Sequence changes in a minibinder against a DUF2141 protein

The target was a DUF2141 domain-containing protein from Sphingomonadaceae.

Target sequence: MKAGGAALLAGMMALTGAAPTDLPQPLSIDLLGLRSERGQVLICVTRRPDHFPDCRDDPEKRHFSVPAKGGDVALGLVDPGNYAIAIIHDENGNGRLDTFVGIPREGVGFSRNPALRFGAPSFRSASFPIAASAVEQDVRLKYFL

Starting binder sequence: SEEELVEKTTKRLKEAMEEEDAKGNLPSSEFMRKNPEKVIKYFREKHGFTKEELEAVFRFFGSYAKN

Structure prediction before any mutation:
Amino acid sequence: MKAGGAALLAGMMALTGAAPTDLPQPLSIDLLGLRSERGQVLICVTRRPDHFPDCRDDPEKRHFSVPAKGGDVALGLVDPGNYAIAIIHDENGNGRLDTFVGIPREGVGFSRNPALRFGAPSFRSASFPIAASAVEQDVRLKYFL
Amino acid sequence: SEEELVEKTTKRLKEAMEEEDAKGNLPSSEFMRKNPEKVIKYFREKHGFTKEELEAVFRFFGSYAKN
């Protein structure tokens, strides 16, 4: 008798049809392509375009410093909205992006991994929605020097 | 194209930066942040970059630098 199998499939379909919510959702990133484990990784999360890519003055204060290890980083619960993430591999640990003739000397990364052909990406090109479920963003570090 | 110019110039700047660092001539990151025009002048004069090349690099990467 295979009636149980059909009911199970129907139950799974009902669970996948849950309505969206306004509740805060877990946000995480997967750090890819670090060239070393030196220093720290600085992470800015913002839903305000005028605080991207530097969110230090964002009233919501969603900036983080974590060890320079690849893999998953939990960033806590965030309210629904459109967010962008900017990441610096701060290899010397001085808490900022060092540059040489304007060129980043350290790794940079951005949500949605936009092409970096004209400097830092716009908020729009890096933005992604958070709505009814947890979100993970794969972020690949880019090194120009 | 401008992209090609920036890409080639960035590669040459990396090589020049590494050469000066090996000689002990590369200033601190703080000095370069506070005095970008002096660093640009040095590399233009010492390593033969044109004004156009370095301006293109600055325009391309300018949104990474904080004024």

Every structure and effect described here came from comparing computer predictions, and none was measured.

1. Mutant Asp21Glu + Ser29Asn behaved in the predictions as an improved binder. Asp21 in helix 1 had made no lasting contact, whereas the longer glutamate reached target Arg105 and formed a salt bridge. Asn29 kept the hydrogen bonds that serine had made to target Asp98 and Arg105. The new charge pair was the likelier source of the gain, although neither change was tried alone. This mutant became the parent sequence, the best design so far and the basis for further changes.

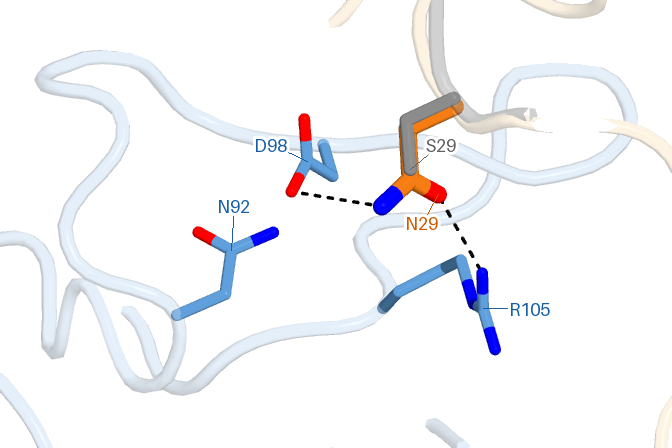
Ser29Asn beside target Asn92, Asp98 and Arg105, with the old side chain in gray, the new one in orange and target residues in blue. Each close-up shows one of several predicted models, with close polar atoms joined by dashes; the text goes by what most predictions agree on, which may be fewer bonds.

2. Thr10Tyr + Leu13Tyr, within the binding face of helix 1, was predicted to strongly disfavor binding. In the parent sequence, Thr10 lay against target Ile103, and Leu13 against target Phe100, Val101 and Ile103. The mutant could not be placed reliably on the target, perhaps because this closely fitted surface had no room for two bulky rings. The changes were dropped.

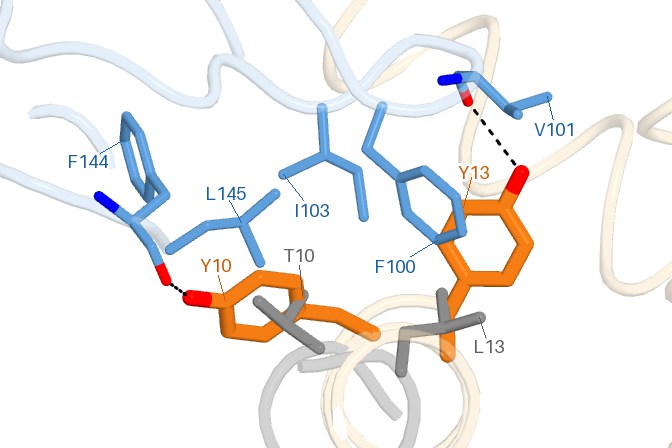
Thr10Tyr + Leu13Tyr with target Phe100, Val101, Ile103, Phe144 and Leu145.

3. Under Leu13Tyr + Phe58Val, predicted affinity fell steeply, and the parent sequence was kept. Leu13 and Phe58 had both rested on the same target loop, Phe58 at Val101 and Gly102, and again no dependable bound arrangement emerged. Leu13Tyr was common to this mutant and the previous one, which made it a suspect, but shrinking the side chain at position 58 could also have contributed.

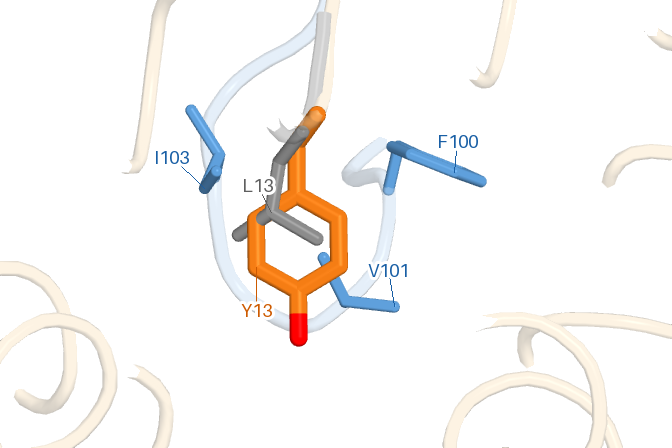
Leu13Tyr with target Phe100, Val101 and Ile103.

4. The next entry, Phe60Glu, was a computed improvement on the parent sequence. The phenylalanine in helix 4 had leaned on target Arg117 and Phe118. Glutamate gave up that packing and retained only the main-chain hydrogen bond to target Gly119. The ring was apparently dispensable, but no new salt bridge appeared, and the contacts did not explain the gain. The change was carried forward.

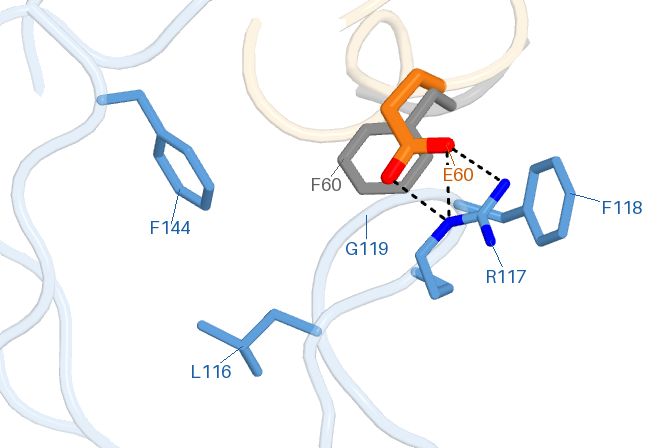
Phe60Glu with target Leu116, Arg117, Phe118, Gly119 and Phe144.

5. When edited by Leu26Trp + Phe61Val, the binder was expected to bind far less strongly. Trp26 pressed against target Phe100 and Arg105, which leucine had only grazed. Val61 still touched target Ile103 and Phe144 but lost the contacts with Gly102 and Pro104. The binder also shifted on the target, and its Glu3 no longer paired with target Arg117. Either added bulk at 26 or lost bulk at 61 could have unseated it, and neither change was kept.

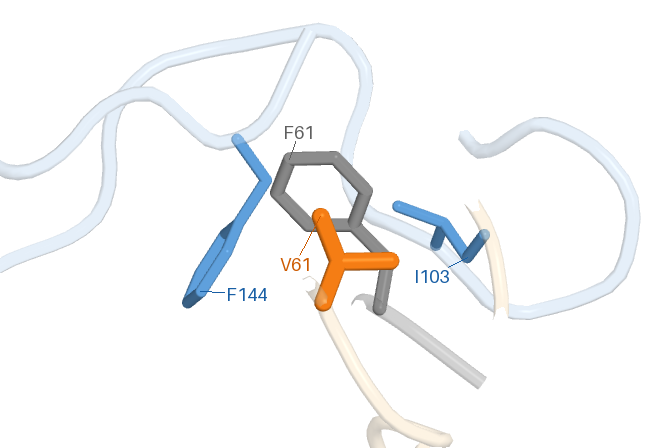
Phe61Val with target Ile103 and Phe144, the old binder superimposed on the new pose.

6. Mutant Asn35His was modelled as a binder roughly equivalent to the parent sequence. Neither side chain at this loop position made a persistent contact with the target, which probably accounted for the tolerance. Binder Phe58 lost its contact with target Val101 at no evident cost. The parent sequence stayed as it was.

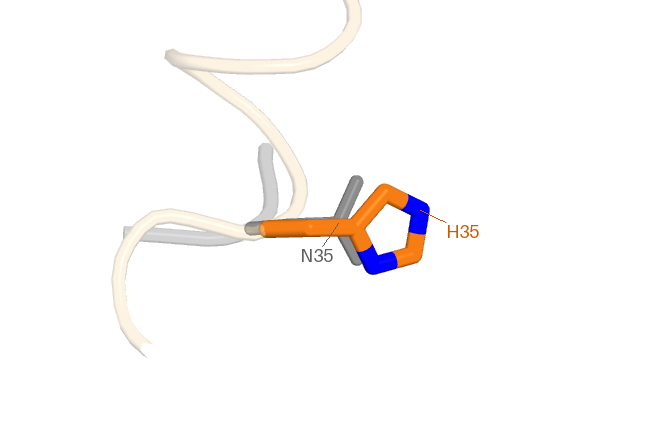
Asn35His, with no target residue near enough to be drawn.

7. Glu3Asp + Arg33Lys + Phe43Tyr + Glu60Pro, all within the binding region, strongly disfavored predicted binding and were discarded. The shorter Asp3 lost the salt bridge to target Arg117, Lys33 no longer met target Arg96, and Tyr43 stayed against target Phe100. With proline at 60, the main-chain hydrogen bond moved from target Gly119 to Phe118. Binder Thr10 and Val57 also parted from target Ile103. Proline lacks an amide hydrogen and may have distorted helix 4, but its effect could not be separated from the others.

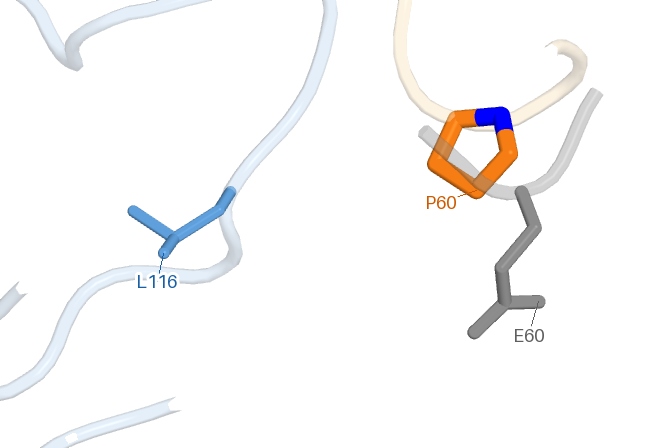
Glu60Pro with target Leu116, the old binder superimposed on the new pose.

8. Under Leu26Arg, modelled affinity went down sharply. The leucine in this binder loop had only brushed target Phe100 and Arg105, whereas arginine brought a positive charge close to Arg105. Repulsion was a plausible cause, especially as this target residue was also the partner of binder Glu21 and Asn29. A position that made little contact could thus still do much harm. Leucine was retained.

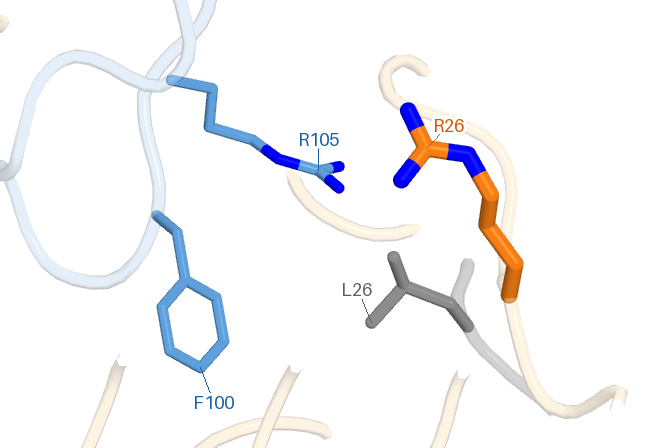
Leu26Arg with target Phe100 and Arg105.

9. Ile40Ala registered as a predicted improvement on the parent sequence and was adopted. Isoleucine in helix 3 had rested on target Val101, which alanine scarcely reached. However, binder Val39 now met Val101, and binder Tyr64 gained a hydrogen bond to the backbone of target Phe118. Trimming the side chain may have let its neighbors settle closer, and alanine also suits a helix better than the beta-branched isoleucine.

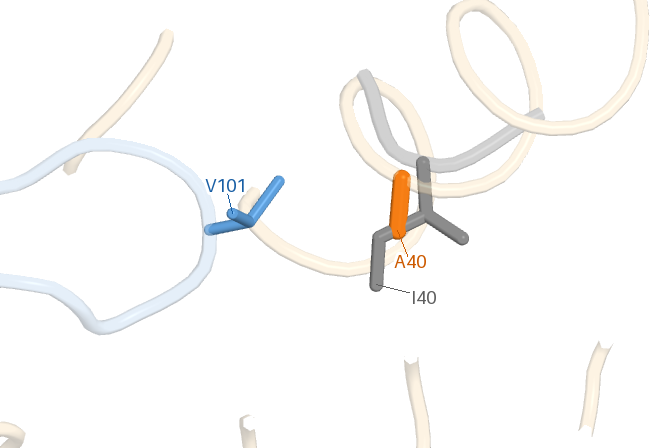
Ile40Ala with target Val101.

10. With Thr10Val + Glu55Asp + Phe58Leu + Tyr64Trp, the binder was predicted to bind more strongly. Trp64 kept the tyrosine's contacts with target Leu97, Pro104, Val108, Gly119, Ala120 and Phe144, along with the hydrogen bond to the Phe118 backbone, and additionally reached Phe110. Val10 offered target Ile103 a wholly nonpolar partner, Leu58 remained on target Val101, and position 55 still had no stable contact. Fuller occupation of the hydrophobic pocket by tryptophan was a reasonable explanation, though an unproven one. All four changes entered the parent sequence.

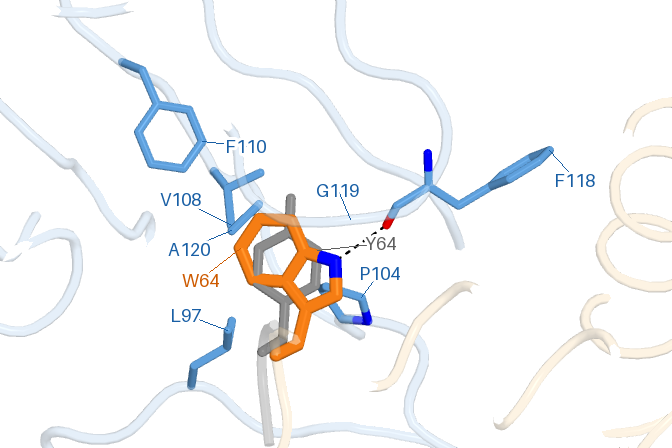
Tyr64Trp with target Leu97, Pro104, Val108, Phe110, Phe118, Gly119 and Ala120.

11. Mutant Asn29Asp + Leu58Ala + Glu60Asn + Phe61Tyr behaved as a compromised binder in the predictions. Asp29 formed a salt bridge with target Arg105 and a hydrogen bond with Asn92, but set a negative charge beside target Asp98, formerly a hydrogen-bond partner. Ala58 no longer reached target Val101, Asn60 stayed on target Phe118, and Tyr61 kept the ring's contacts except that with target Gly102. Repulsion and lost packing may together have outweighed the new polar contacts. None of the changes was kept.

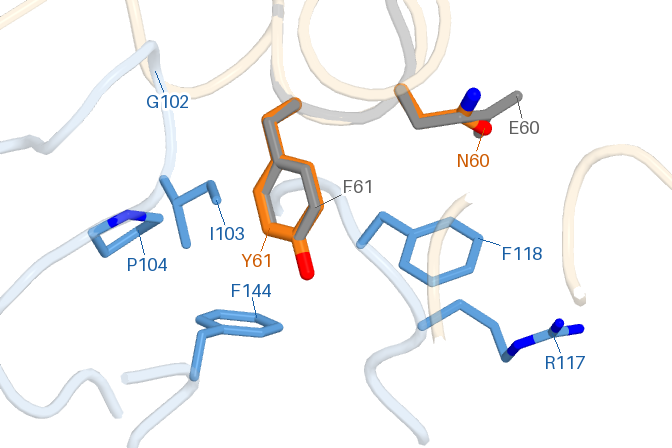
Glu60Asn + Phe61Tyr with target Gly102, Ile103, Pro104, Arg117, Phe118 and Phe144.

12. Phe61Ala, within the binding face of helix 4, was computed to disfavor binding severely. The phenylalanine had lain among target Gly102, Ile103, Pro104, Phe118 and Phe144, while alanine reached only Gly102 and Ile103. A new salt bridge between binder Glu60 and target Arg117 did not make up the difference. Because the change was made alone, it pointed to the ring as an anchor joining separate target loops. Phe61 was retained.

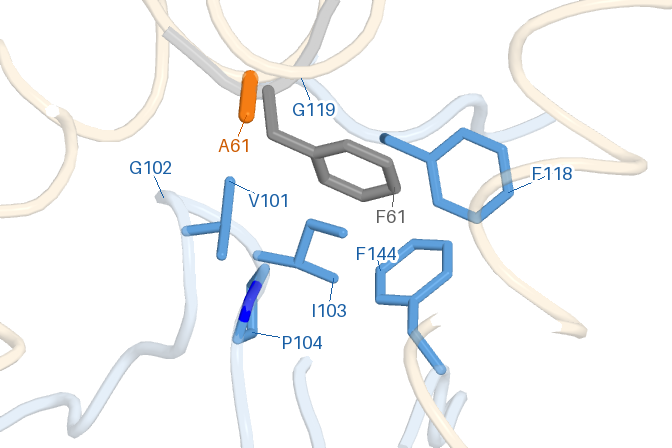
Phe61Ala with nearby target residues, including Gly102, Ile103, Pro104, Phe118 and Phe144.

13. Under Trp64Gly, expected affinity went down, and the parent sequence stood. Glycine left the pocket around target Leu97, Val108 and Phe110 unfilled and lost the hydrogen bond to the Phe118 backbone. Neighboring binder Ser63 also lost its hydrogen bond to the backbone of target Ala120. The tryptophan probably both buried nonpolar surface and steadied the end of helix 4, although its removal cost less than that of Phe61.

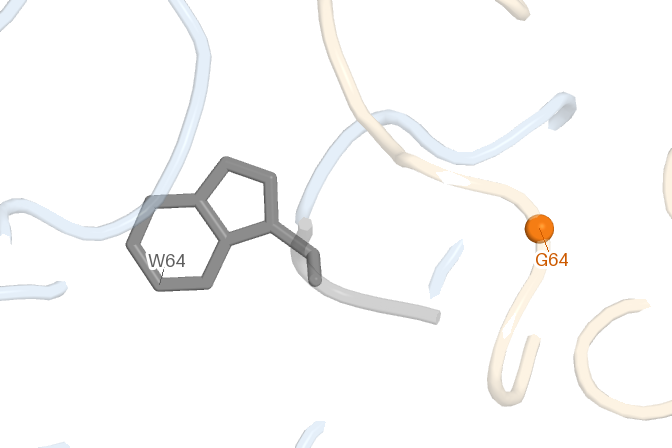
Trp64Gly, with the old binder superimposed on the new pose and no target residue near enough to be drawn.

14. The entry Phe61Glu was a large predicted regression from the parent sequence and was set aside. Like alanine, glutamate touched only target Gly102 and Ile103, giving up Pro104, Phe118 and Phe144. Binder Trp64 also lost its hydrogen bond to the target backbone. Greater length did not substitute for the ring, and a carboxylate would presumably have been costly to strip of water in such nonpolar surroundings.

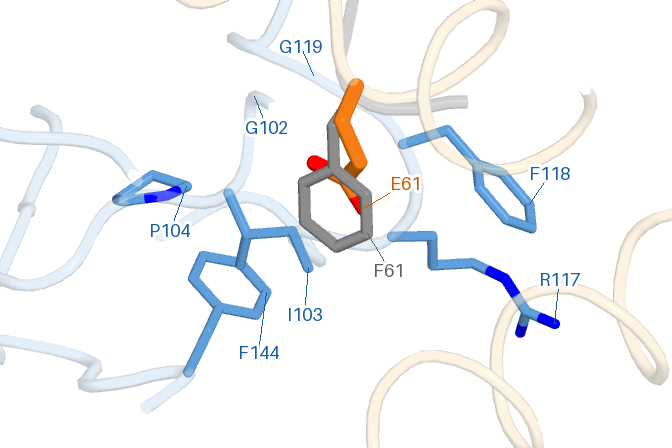
Phe61Glu with target Gly102, Ile103, Pro104, Arg117, Phe118, Gly119 and Phe144.

15. When edited by Glu30Asp + Met32Asn + Asp55Glu + Glu60Leu, the binder was expected to bind about as strongly as before. Asp30 gained a salt bridge to target Arg96, while Asn32 gave up the methionine's packing against target Phe100 and Arg105 and only skimmed Thr99 and Phe100. Position 55 remained out of contact, and Leu60 lay on target Phe118 as glutamate had. Gains and losses may have cancelled, or each may have been small. The parent sequence was unchanged.

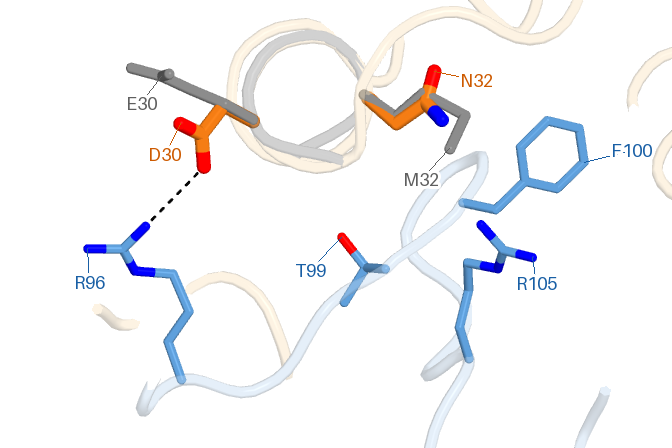
Glu30Asp + Met32Asn with target Arg96, Thr99, Phe100 and Arg105.

16. Mutant Pro36Trp + Phe43Trp was modelled as a severely compromised binder and was not kept. In the parent sequence, these helix 3 residues met target Val101 and Phe100, respectively. With both enlarged, the prediction gave no trustworthy complex from which to read new contacts. Crowding against the target loop or within the binder's own core was a possible cause.

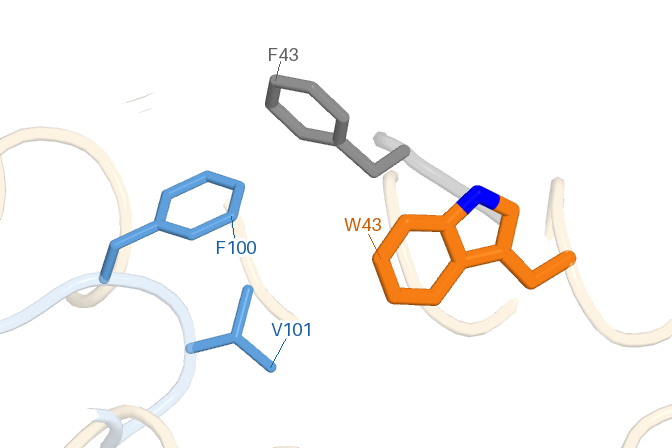
Phe43Trp with target Phe100 and Val101, the mutant superimposed on the earlier design's pose.

17. Met32Leu, within the binding region of helix 2, had an essentially neutral influence on predicted binding. Leucine lay against target Phe100 and Arg105 just as methionine had, suggesting that a nonpolar side chain of similar size served equally well and that the sulfur had no special role. Methionine stayed in the parent sequence.

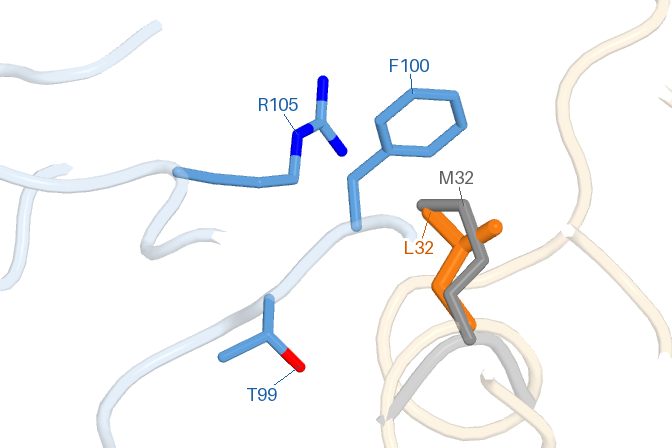
Met32Leu with target Thr99, Phe100 and Arg105.

18. Under Lys14Leu + Phe61Glu, computed affinity dropped steeply, and both changes were rejected. Lys14 had touched target Leu145, and Phe61 had occupied the nonpolar site around target Ile103, Pro104 and Phe144. The mutant's position on the target was too uncertain to assign contacts. Phe61Glu had been very damaging alone and was probably sufficient here; Lys14Leu did not rescue it, and its own effect remained unknown.

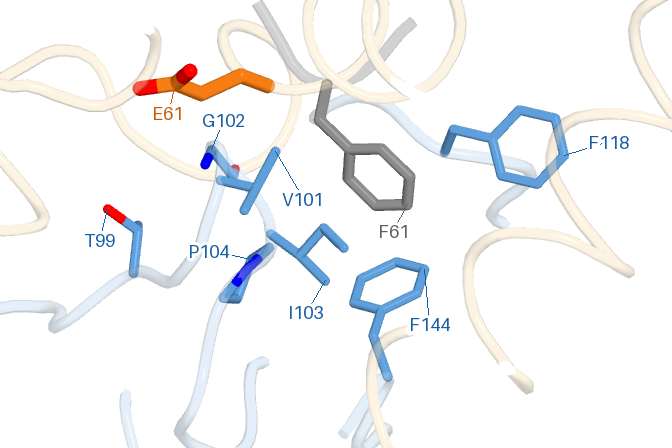
Phe61Glu with target residues including Ile103, Pro104, Phe118 and Phe144, the mutant superimposed on the earlier design's pose.

The best design overall was mutant 10, which carried Thr10Val + Asp21Glu + Ser29Asn + Ile40Ala + Glu55Asp + Phe58Leu + Phe60Glu + Tyr64Trp. It was predicted to be a far better binder than the starting design, and its interface was modelled with confidence.

Final binder sequence: SEEELVEKTVKRLKEAMEEEEAKGNLPSNEFMRKNPEKVAKYFREKHGFTKEELDAVLREFGSWAKN

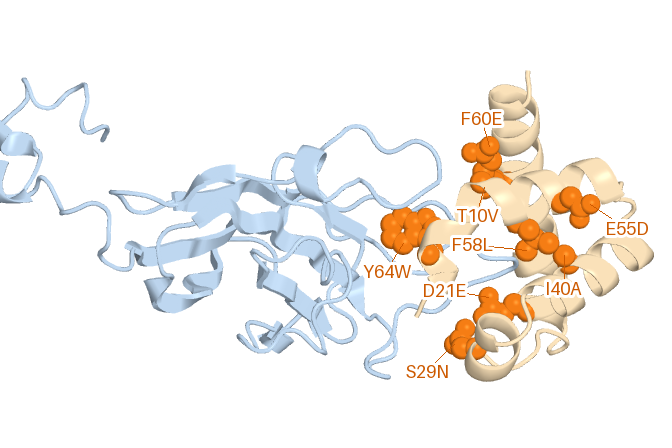
The whole final complex, with the target in pale blue, the binder in pale orange and the side chains that differ from the start as orange spheres.

Against this target, the predictions favored two aromatic anchors on binder helix 4. Phenylalanine at 61, set among target Ile103, Pro104, Phe118 and Phe144, was the clearest requirement. A large aromatic side chain at 64, tryptophan in the best design, filled the adjoining pocket and hydrogen-bonded to the target backbone. Around them, nonpolar side chains at binder positions 10, 13, 17, 36, 39, 43, 57 and 58 covered the target loop from Phe100 to Ile103. Alanine was preferred to isoleucine at 40, and glutamate to phenylalanine at 60.

At the polar edges, the favored design paired binder Glu3 with target Arg117 and binder Glu21 with target Arg105, and placed a neutral hydrogen-bonding residue at 29 between target Asp98 and Arg105. Binder positions 32, 35 and 55 appeared tolerant of the changes tried.

Single changes argued against a small or charged residue at binder position 61, an emptied pocket at 64, and a positive charge at 26 beside target Arg105. Less certainly, because they came only in combinations, the predictions also disfavored bulkier aromatic residues at 10, 13, 26, 36 and 43, aspartate at 29, and proline at 60.